The surface this binder covers runs from an exposed tryptophan, along a largely hydrophobic helical stretch and an extended loop, to the charged start of another helix. It belongs to a YolD-like family protein from Mycoplasmatota, and the sequence may represent just one domain.

Target sequence: MYNDRGIIKWAPFDALVGFNDLIKEMLNNKNKIEKPILNEDRLEKMDRIIKYAINKNLELEITYYETGFIKIIYGYIKKIDIYNRNVLLQSNFLIKIDDVINLNI

The binder is an 84-residue minibinder that meets this surface with two helices.

Starting sequence: SEREALAEMLRREAEMIAAQIQPLISLARQTMADFAAMKAKAGPGDVARLDKMENRMLAAILTMGLYLVSRLEKTMEEERIARQ

Every structure and binding outcome here is computed, and nothing has been measured. Each mutant is built on, and compared with, the best design so far, called the template. Residues belong to the binder unless identified as the target's.

## Mutant 1

True or false: relative to the template, Glu73Ala with Lys74Asn would favor binding.

False; predicted binding is essentially unaffected, and the template stays. On helix 2, Glu73 gives up packing on target Leu16 and a salt bridge to target Lys45. Asn74 trades a salt bridge to target Asp41 for a hydrogen bond to Lys45. These ion pairs seem dispensable, perhaps because water competes for them.

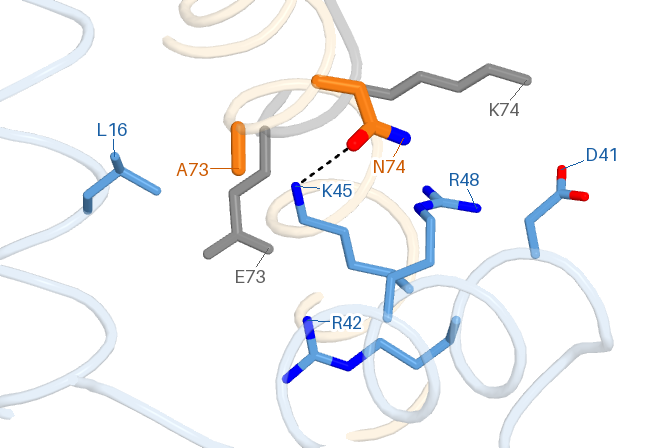
Glu73Ala and Lys74Asn near target Leu16, Asp41 and Lys45, with old side chains gray, new ones orange and target residues blue. Dashes in these pictures mark polar contacts in a single prediction; a bond that most other predictions lack is treated as absent in the text.

## Mutant 2

Does Glu54Gln with Tyr67Ala hurt or help binding?

It helps greatly in the prediction, and this mutant becomes the template. The contacts do not explain why. Both positions lie on helix 2, where Gln54 loses the glutamate's hydrogen bond to target Asn31, and residue 67 only grazes target Asn39 before and after. Neither substitution can be credited alone.

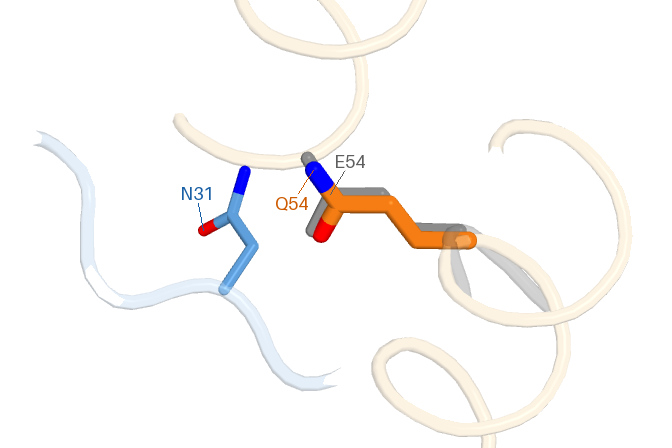
Glu54Gln beside target Asn31.

## Mutant 3

Could you tell me whether Ala59Ser with Met76Ile improves affinity?

Yes, predicted affinity improves, and both are carried forward. Ser59, on helix 2, still packs against target Glu34 and adds hydrogen bonds to the backbone of target Glu34 and Lys35. Farther along, Ile76 retains target Trp10 and Phe13 but lacks methionine's reach to Pro12 and Leu16. A hydroxyl engaging exposed loop backbone is a plausible, though unisolated, source of the gain.

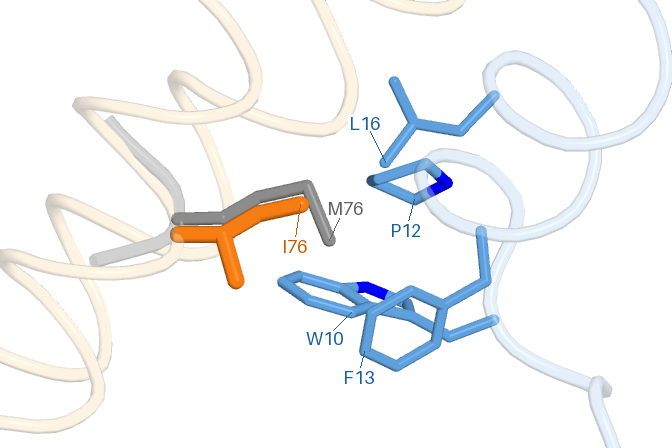
Met76Ile among target Trp10, Pro12, Phe13 and Leu16.

## Mutant 4

True or false: Arg29His with Leu72Asp would favor binding.

False; it is predicted to disfavor binding strongly and is discarded. In the template, Arg29 on helix 1 pairs with target Glu25, and Leu72 on helix 2 rests on target Pro12 and Leu16. The mutant cannot be placed reliably, so its contacts are unknown. A charge against that hydrophobic patch could be costly, as could losing the salt bridge.

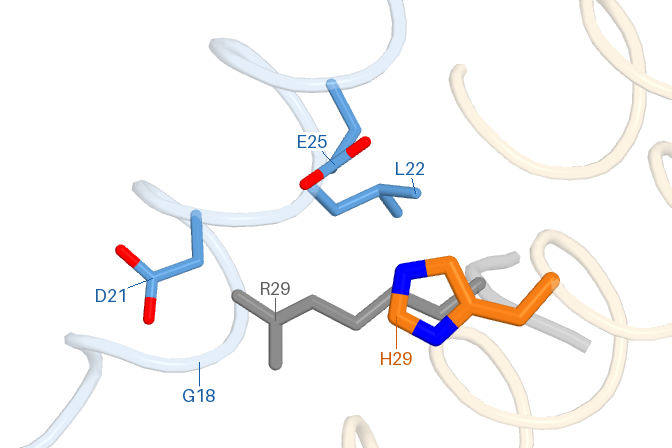
Arg29His near target Leu22 and Glu25.

## Mutant 5

Would Gln54Leu with Ser70Glu hurt or help binding?

Neither, by the prediction, so the template stands. Leu54, like glutamine, only brushes target Asn31. On helix 2, Ser70 hydrogen-bonds to target Arg42, whereas Glu70 forms salt bridges with target Arg42 and Lys45 and packs against Asp41. The cost of stripping water from these charges may cancel their attraction.

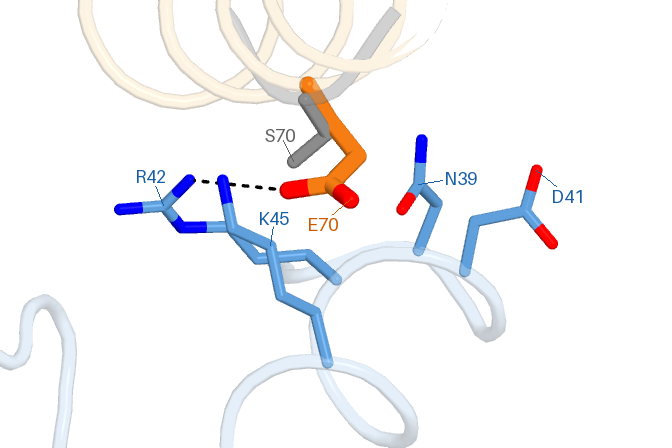
Ser70Glu near target Asp41, Arg42 and Lys45.

## Mutant 6

Can you say whether Ala18Ser with Arg83Asn improves affinity?

No, computed affinity is steady, and neither is kept. Ser18 on helix 1 sits against target Pro12 as alanine does, so a small side chain seems sufficient. At the end of helix 2, Asn83 loses only a marginal contact with target Tyr2.

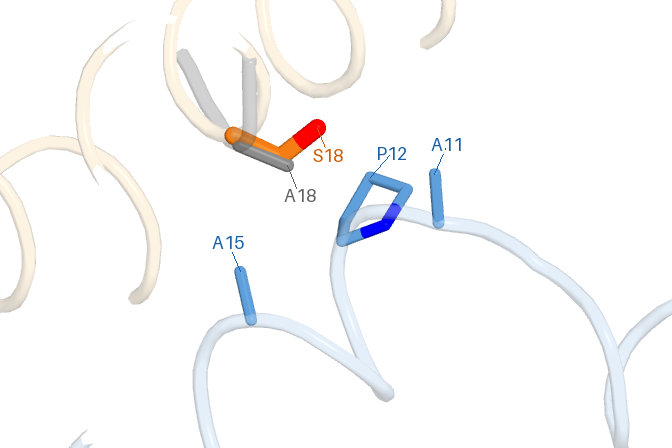
Ala18Ser beside target Pro12 and Ala15.

## Mutant 7

True or false: Ala28Arg with Arg56Pro would favor binding.

False; modelled binding is about the same, and the template remains. Arg28 on helix 1 keeps alanine's contact with target Leu22 and adds a salt bridge to target Glu25. Pro56 on helix 2 forfeits one to target Glu34, while packing around target Met26 rearranges. Gains and losses may offset each other, although proline usually strains a helix.

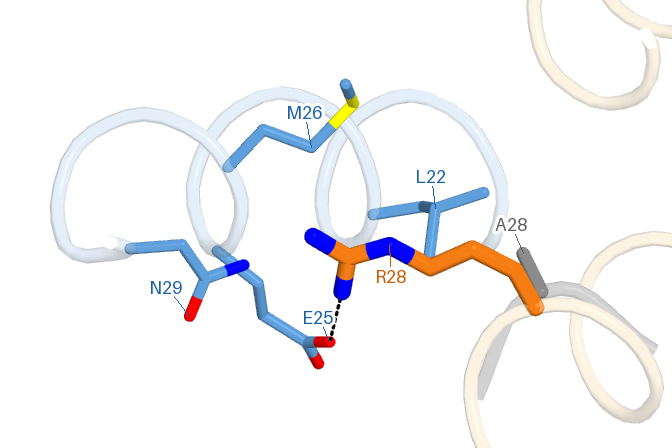
Ala28Arg near target Leu22, Glu25 and Met26.

## Mutant 8

Does Leu66Ile with Arg83Tyr hurt or help binding?

It hurts badly in the prediction and is dropped. Leu66, midway along helix 2, nestles against target Phe19, Pro36 and Arg42. Ile66 keeps these and adds target Leu38, while Tyr83 loses only the faint touch on target Tyr2. The contacts do not account for the decline, though isoleucine's branch near the backbone may fit poorly.

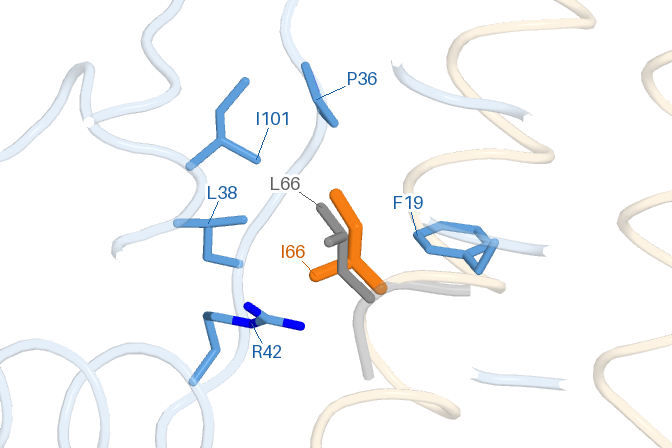
Leu66Ile among target Phe19, Pro36, Leu38 and Arg42.

## Mutant 9

Could you tell me whether Ile25Thr with Ile76Phe improves affinity?

No, expected affinity holds level, and the template is unchanged. On helix 1, Thr25 keeps target Leu22 but lets go of Gly18 and Phe19. The larger Phe76 adds target Pro12 to its contacts with Trp10 and Phe13. Either both are tolerated or the extra packing compensates for the loss.

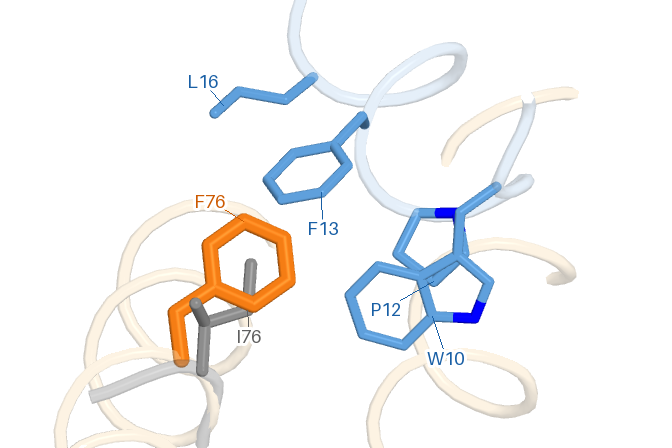
Ile76Phe among target Trp10, Pro12 and Phe13.

## Mutant 10

True or false: Ala18Val with Glu79Gln would favor binding.

False; predicted binding barely moves, and neither is adopted. Val18 reaches target Ala15 as well as Pro12, but nearby Glu15 loses its hydrogen bond to target Trp10. Residue 79, late in helix 2, shifts from skimming target Tyr2 to skimming Trp10. Added bulk at 18 seems merely to redistribute contacts.

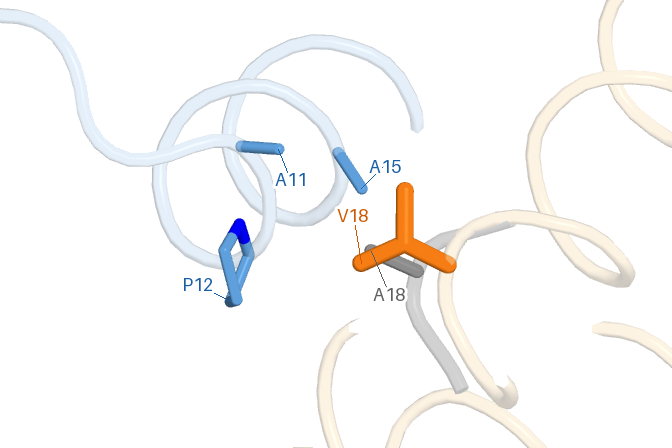
Ala18Val beside target Pro12 and Ala15.

## Mutant 11

Would Gln22Pro with Leu58Lys hurt or help binding?

It hurts predicted binding, so the template stays. Pro22 loses glutamine's contact with target Ala15, and Ile21 and Ile25 come away from target Phe19, suggesting that proline distorts helix 1. On helix 2, Lys58 loses target Asn31 and brings a charge to the nonpolar target Met26 and Ile33. Either change could be responsible.

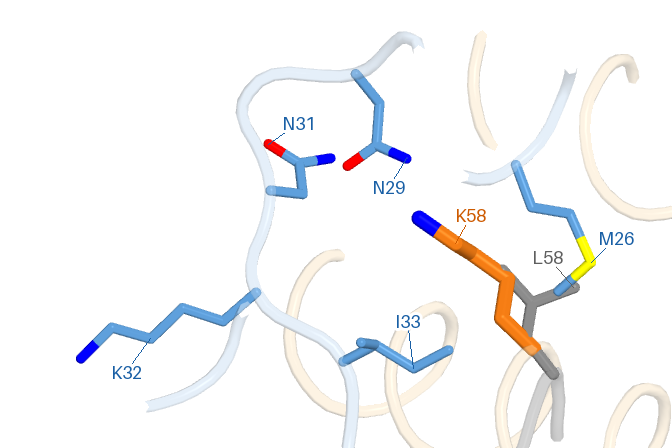
Leu58Lys near target Met26, Asn31 and Ile33.

## Mutant 12

Can you say whether Glu15Asn with Met57Gln improves affinity?

No, modelled affinity is steady, and both are set aside. The shorter Asn15 on helix 1 preserves the hydrogen bond to target Trp10 but no longer packs on it or on target Pro12, so that packing appears expendable. Residue 57 on helix 2 has no lasting target contact in either form.

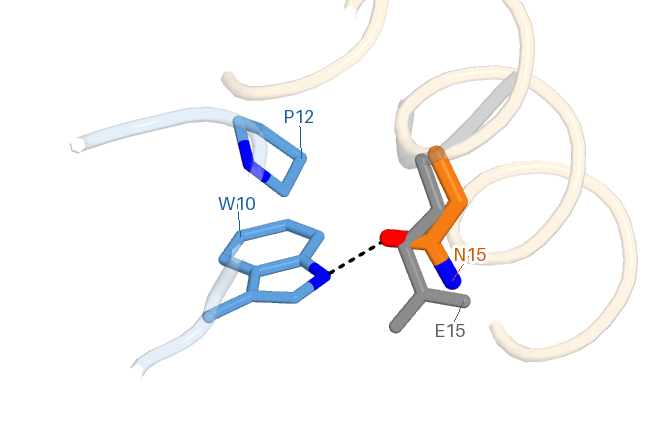
Glu15Asn beside target Trp10 and Pro12.

## Mutant 13

True or false: Ser59Asn with Thr63Ile would favor binding.

False; it is predicted to weaken binding sharply and is not kept. Asn59 holds the backbone of target Glu34 but not Lys35. A helical turn away, Ile63 lacks the hydroxyl that bonds threonine to the backbone of target Ile37, and leans on target Pro36 instead. A looser hold on the loop backbone is a likely cause, with the blame unassigned.

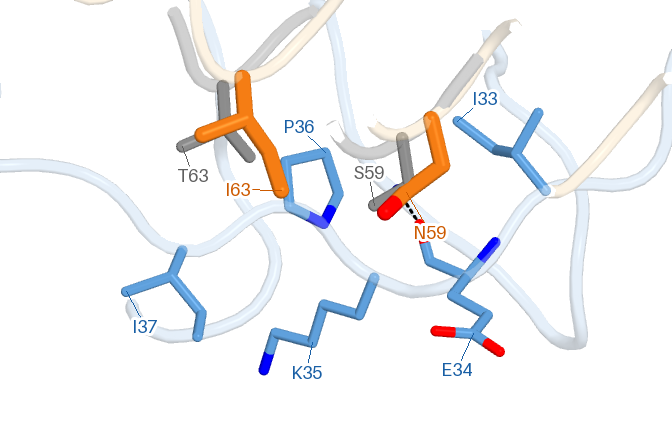
Ser59Asn and Thr63Ile along target Glu34, Lys35, Pro36 and Ile37.

## Mutant 14

Does Lys52Glu with Ser59Thr hurt or help binding?

It helps in the prediction, and this mutant becomes the template. Residue 52 on helix 2 stays clear of the target. Thr59 keeps the packing and backbone hydrogen bond at target Glu34 but loses the bond to Lys35, which therefore seems unnecessary. Neighboring residues also shed contacts with target Ile33 and Glu34, while Lys74 regains its salt bridge to target Asp41. None of this clearly explains the gain.

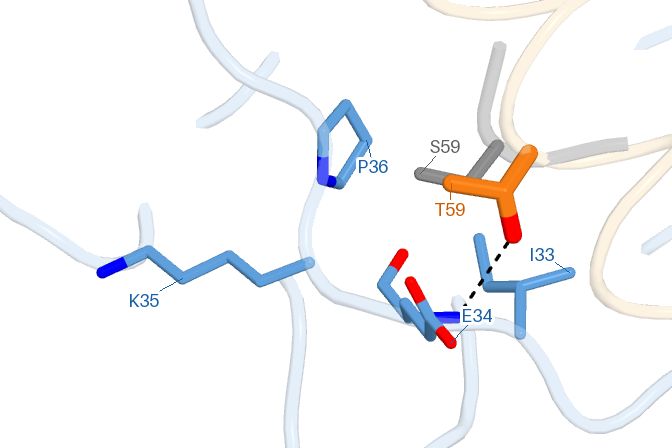
Ser59Thr beside target Glu34 and Lys35.

## Mutant 15

Could you tell me whether Arg29Glu with Leu72Lys improves affinity?

No, predicted affinity drops steeply, and the template is retained. Again no dependable complex emerges. Glu29 would face target Glu25 with a like charge, and Lys72 would put a charge where leucine covers target Pro12 and Leu16. The same positions change together as in mutant 4, so their effects remain entangled.

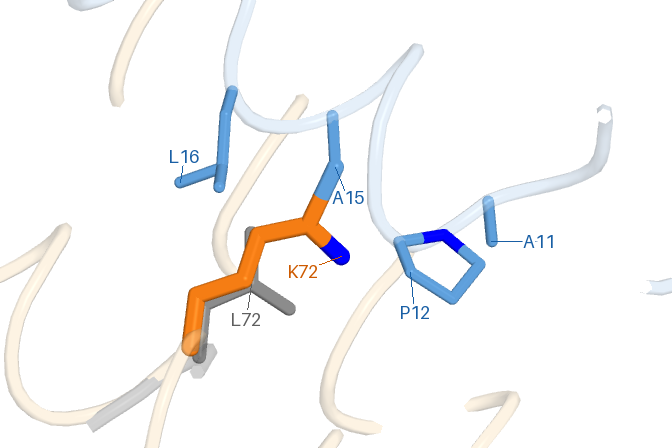
Leu72Lys near target Pro12 and Leu16.

## Mutant 16

True or false: Ala28Met with Leu66Lys would favor binding.

False; computed binding is much weaker, and the pair is discarded. The binder shifts on the target. Met28 touches target Phe19 as well as Leu22, but Lys66 keeps only Phe19, abandoning target Pro36 and Arg42. Lysine probably suits neither the hydrophobic site nor the positive arginine beside it.

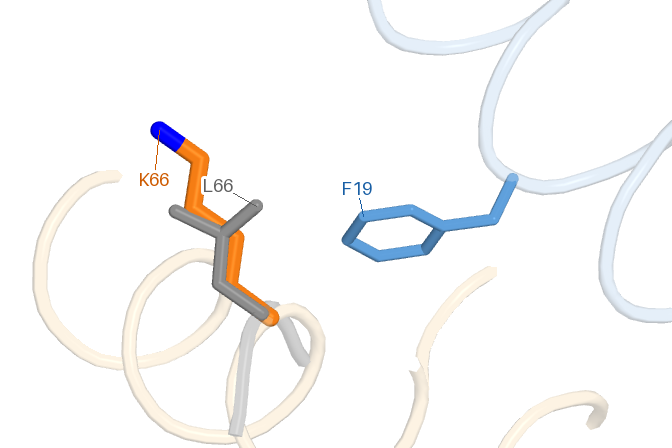
Leu66Lys beside target Phe19, with the old binder laid onto the new pose.

## Mutant 17

Would Ala14Gly with Thr59Arg hurt or help binding?

It hurts severely in the prediction, and the template stands. Gly14 lacks the methyl group that packs on target Trp10 and Pro12, and may loosen helix 1. Arg59 exchanges the backbone hydrogen bond at target Glu34 for a salt bridge and packing on target Lys35. The loop may prefer a compact hydroxyl, but glycine could also explain the drop.

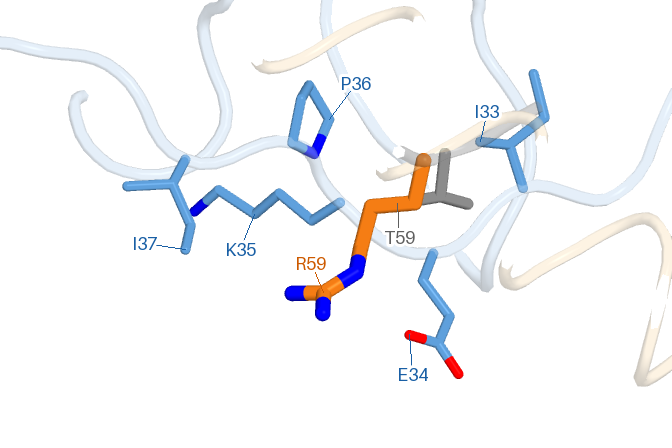
Thr59Arg beside target Glu34 and Lys35.

## Mutant 18

Can you say whether Ile25Val with Leu72Asn improves affinity?

No, modelled affinity falls a long way, and neither is kept. The binder moves, with Val25 leaving target Gly18 and Phe19 for Asp21 while retaining Leu22. Asn72 loses target Leu16 and scarcely reaches Pro12, and Ala14 and Glu15 lose contacts with target Trp10. Since threonine is tolerated at 25 in mutant 9, and Arg29 is intact here, suspicion falls on losing Leu72.

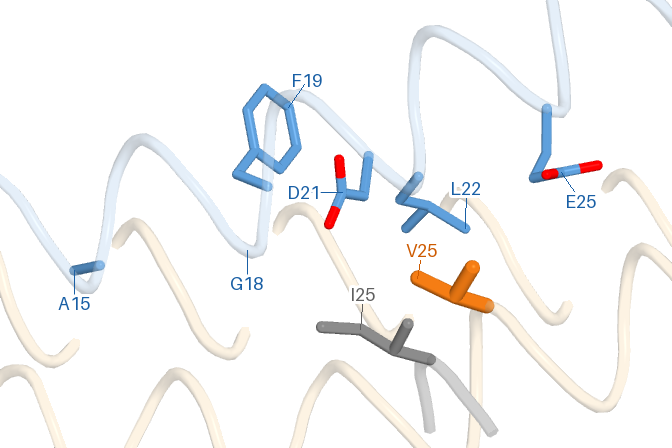
Ile25Val near target Gly18, Phe19, Asp21 and Leu22.

## Mutant 19

True or false: Arg56Lys with Leu66Ile would favor binding.

False; it is predicted to disfavor binding, and the template stays. Residue 56 hardly meets target Glu34 in either form. Ile66 again adds target Leu38 to leucine's contacts. Two declines with different partner substitutions point to isoleucine, suggesting that shape matters here as well as hydrophobicity.

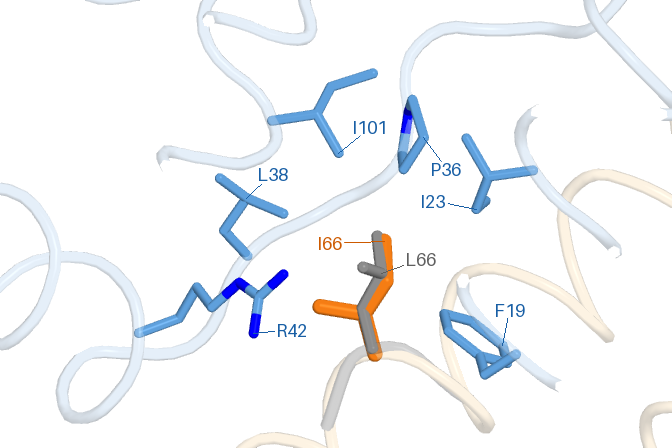
Leu66Ile among target Phe19, Pro36, Leu38 and Arg42.

## What the target wants

The best design is mutant 14, predicted to bind far better than the start, with a confidently modelled interface. It carries Lys52Glu, Glu54Gln, Ala59Thr, Tyr67Ala and Met76Ile.

Final sequence: SEREALAEMLRREAEMIAAQIQPLISLARQTMADFAAMKAKAGPGDVARLDEMQNRMLTAILTMGLALVSRLEKTIEEERIARQ

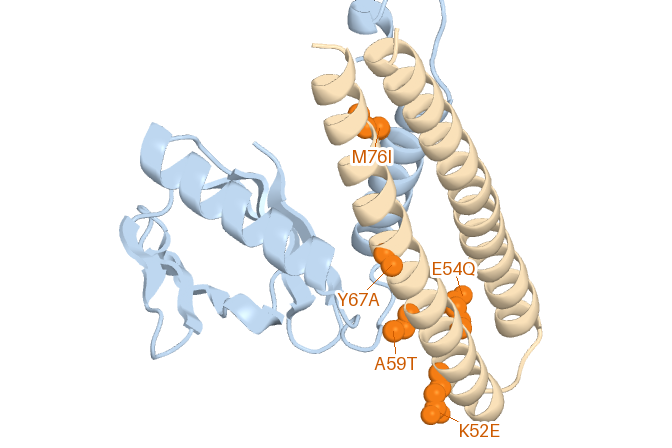
The final complex, with the target pale blue, the binder pale orange and side chains that differ from the start as orange spheres.

The predictions favor a hydrophobic face anchored by Leu72 on target Pro12 and Leu16, and by Leu66 on target Phe19, Pro36 and Arg42. Ile21, Ile25, Leu62 and Val69 complete the cover around target Phe19, while Ala14 and a nonpolar residue at 76 meet target Trp10. Along the target's loop, they favor a small hydroxyl side chain at 59, with Thr63 retained. Gln54 and Ala67 are worth keeping together, though their benefit is unexplained.

Positions 15, 18, 70, 73 and 74 appear tolerant, and extra salt bridges bring no evident predicted gain. Arg29 is safest left opposite target Glu25. The predictions argue against polar or charged residues at 72, isoleucine or lysine at 66 and, more tentatively, asparagine or arginine at 59, glycine at 14, proline at 22 and lysine at 58.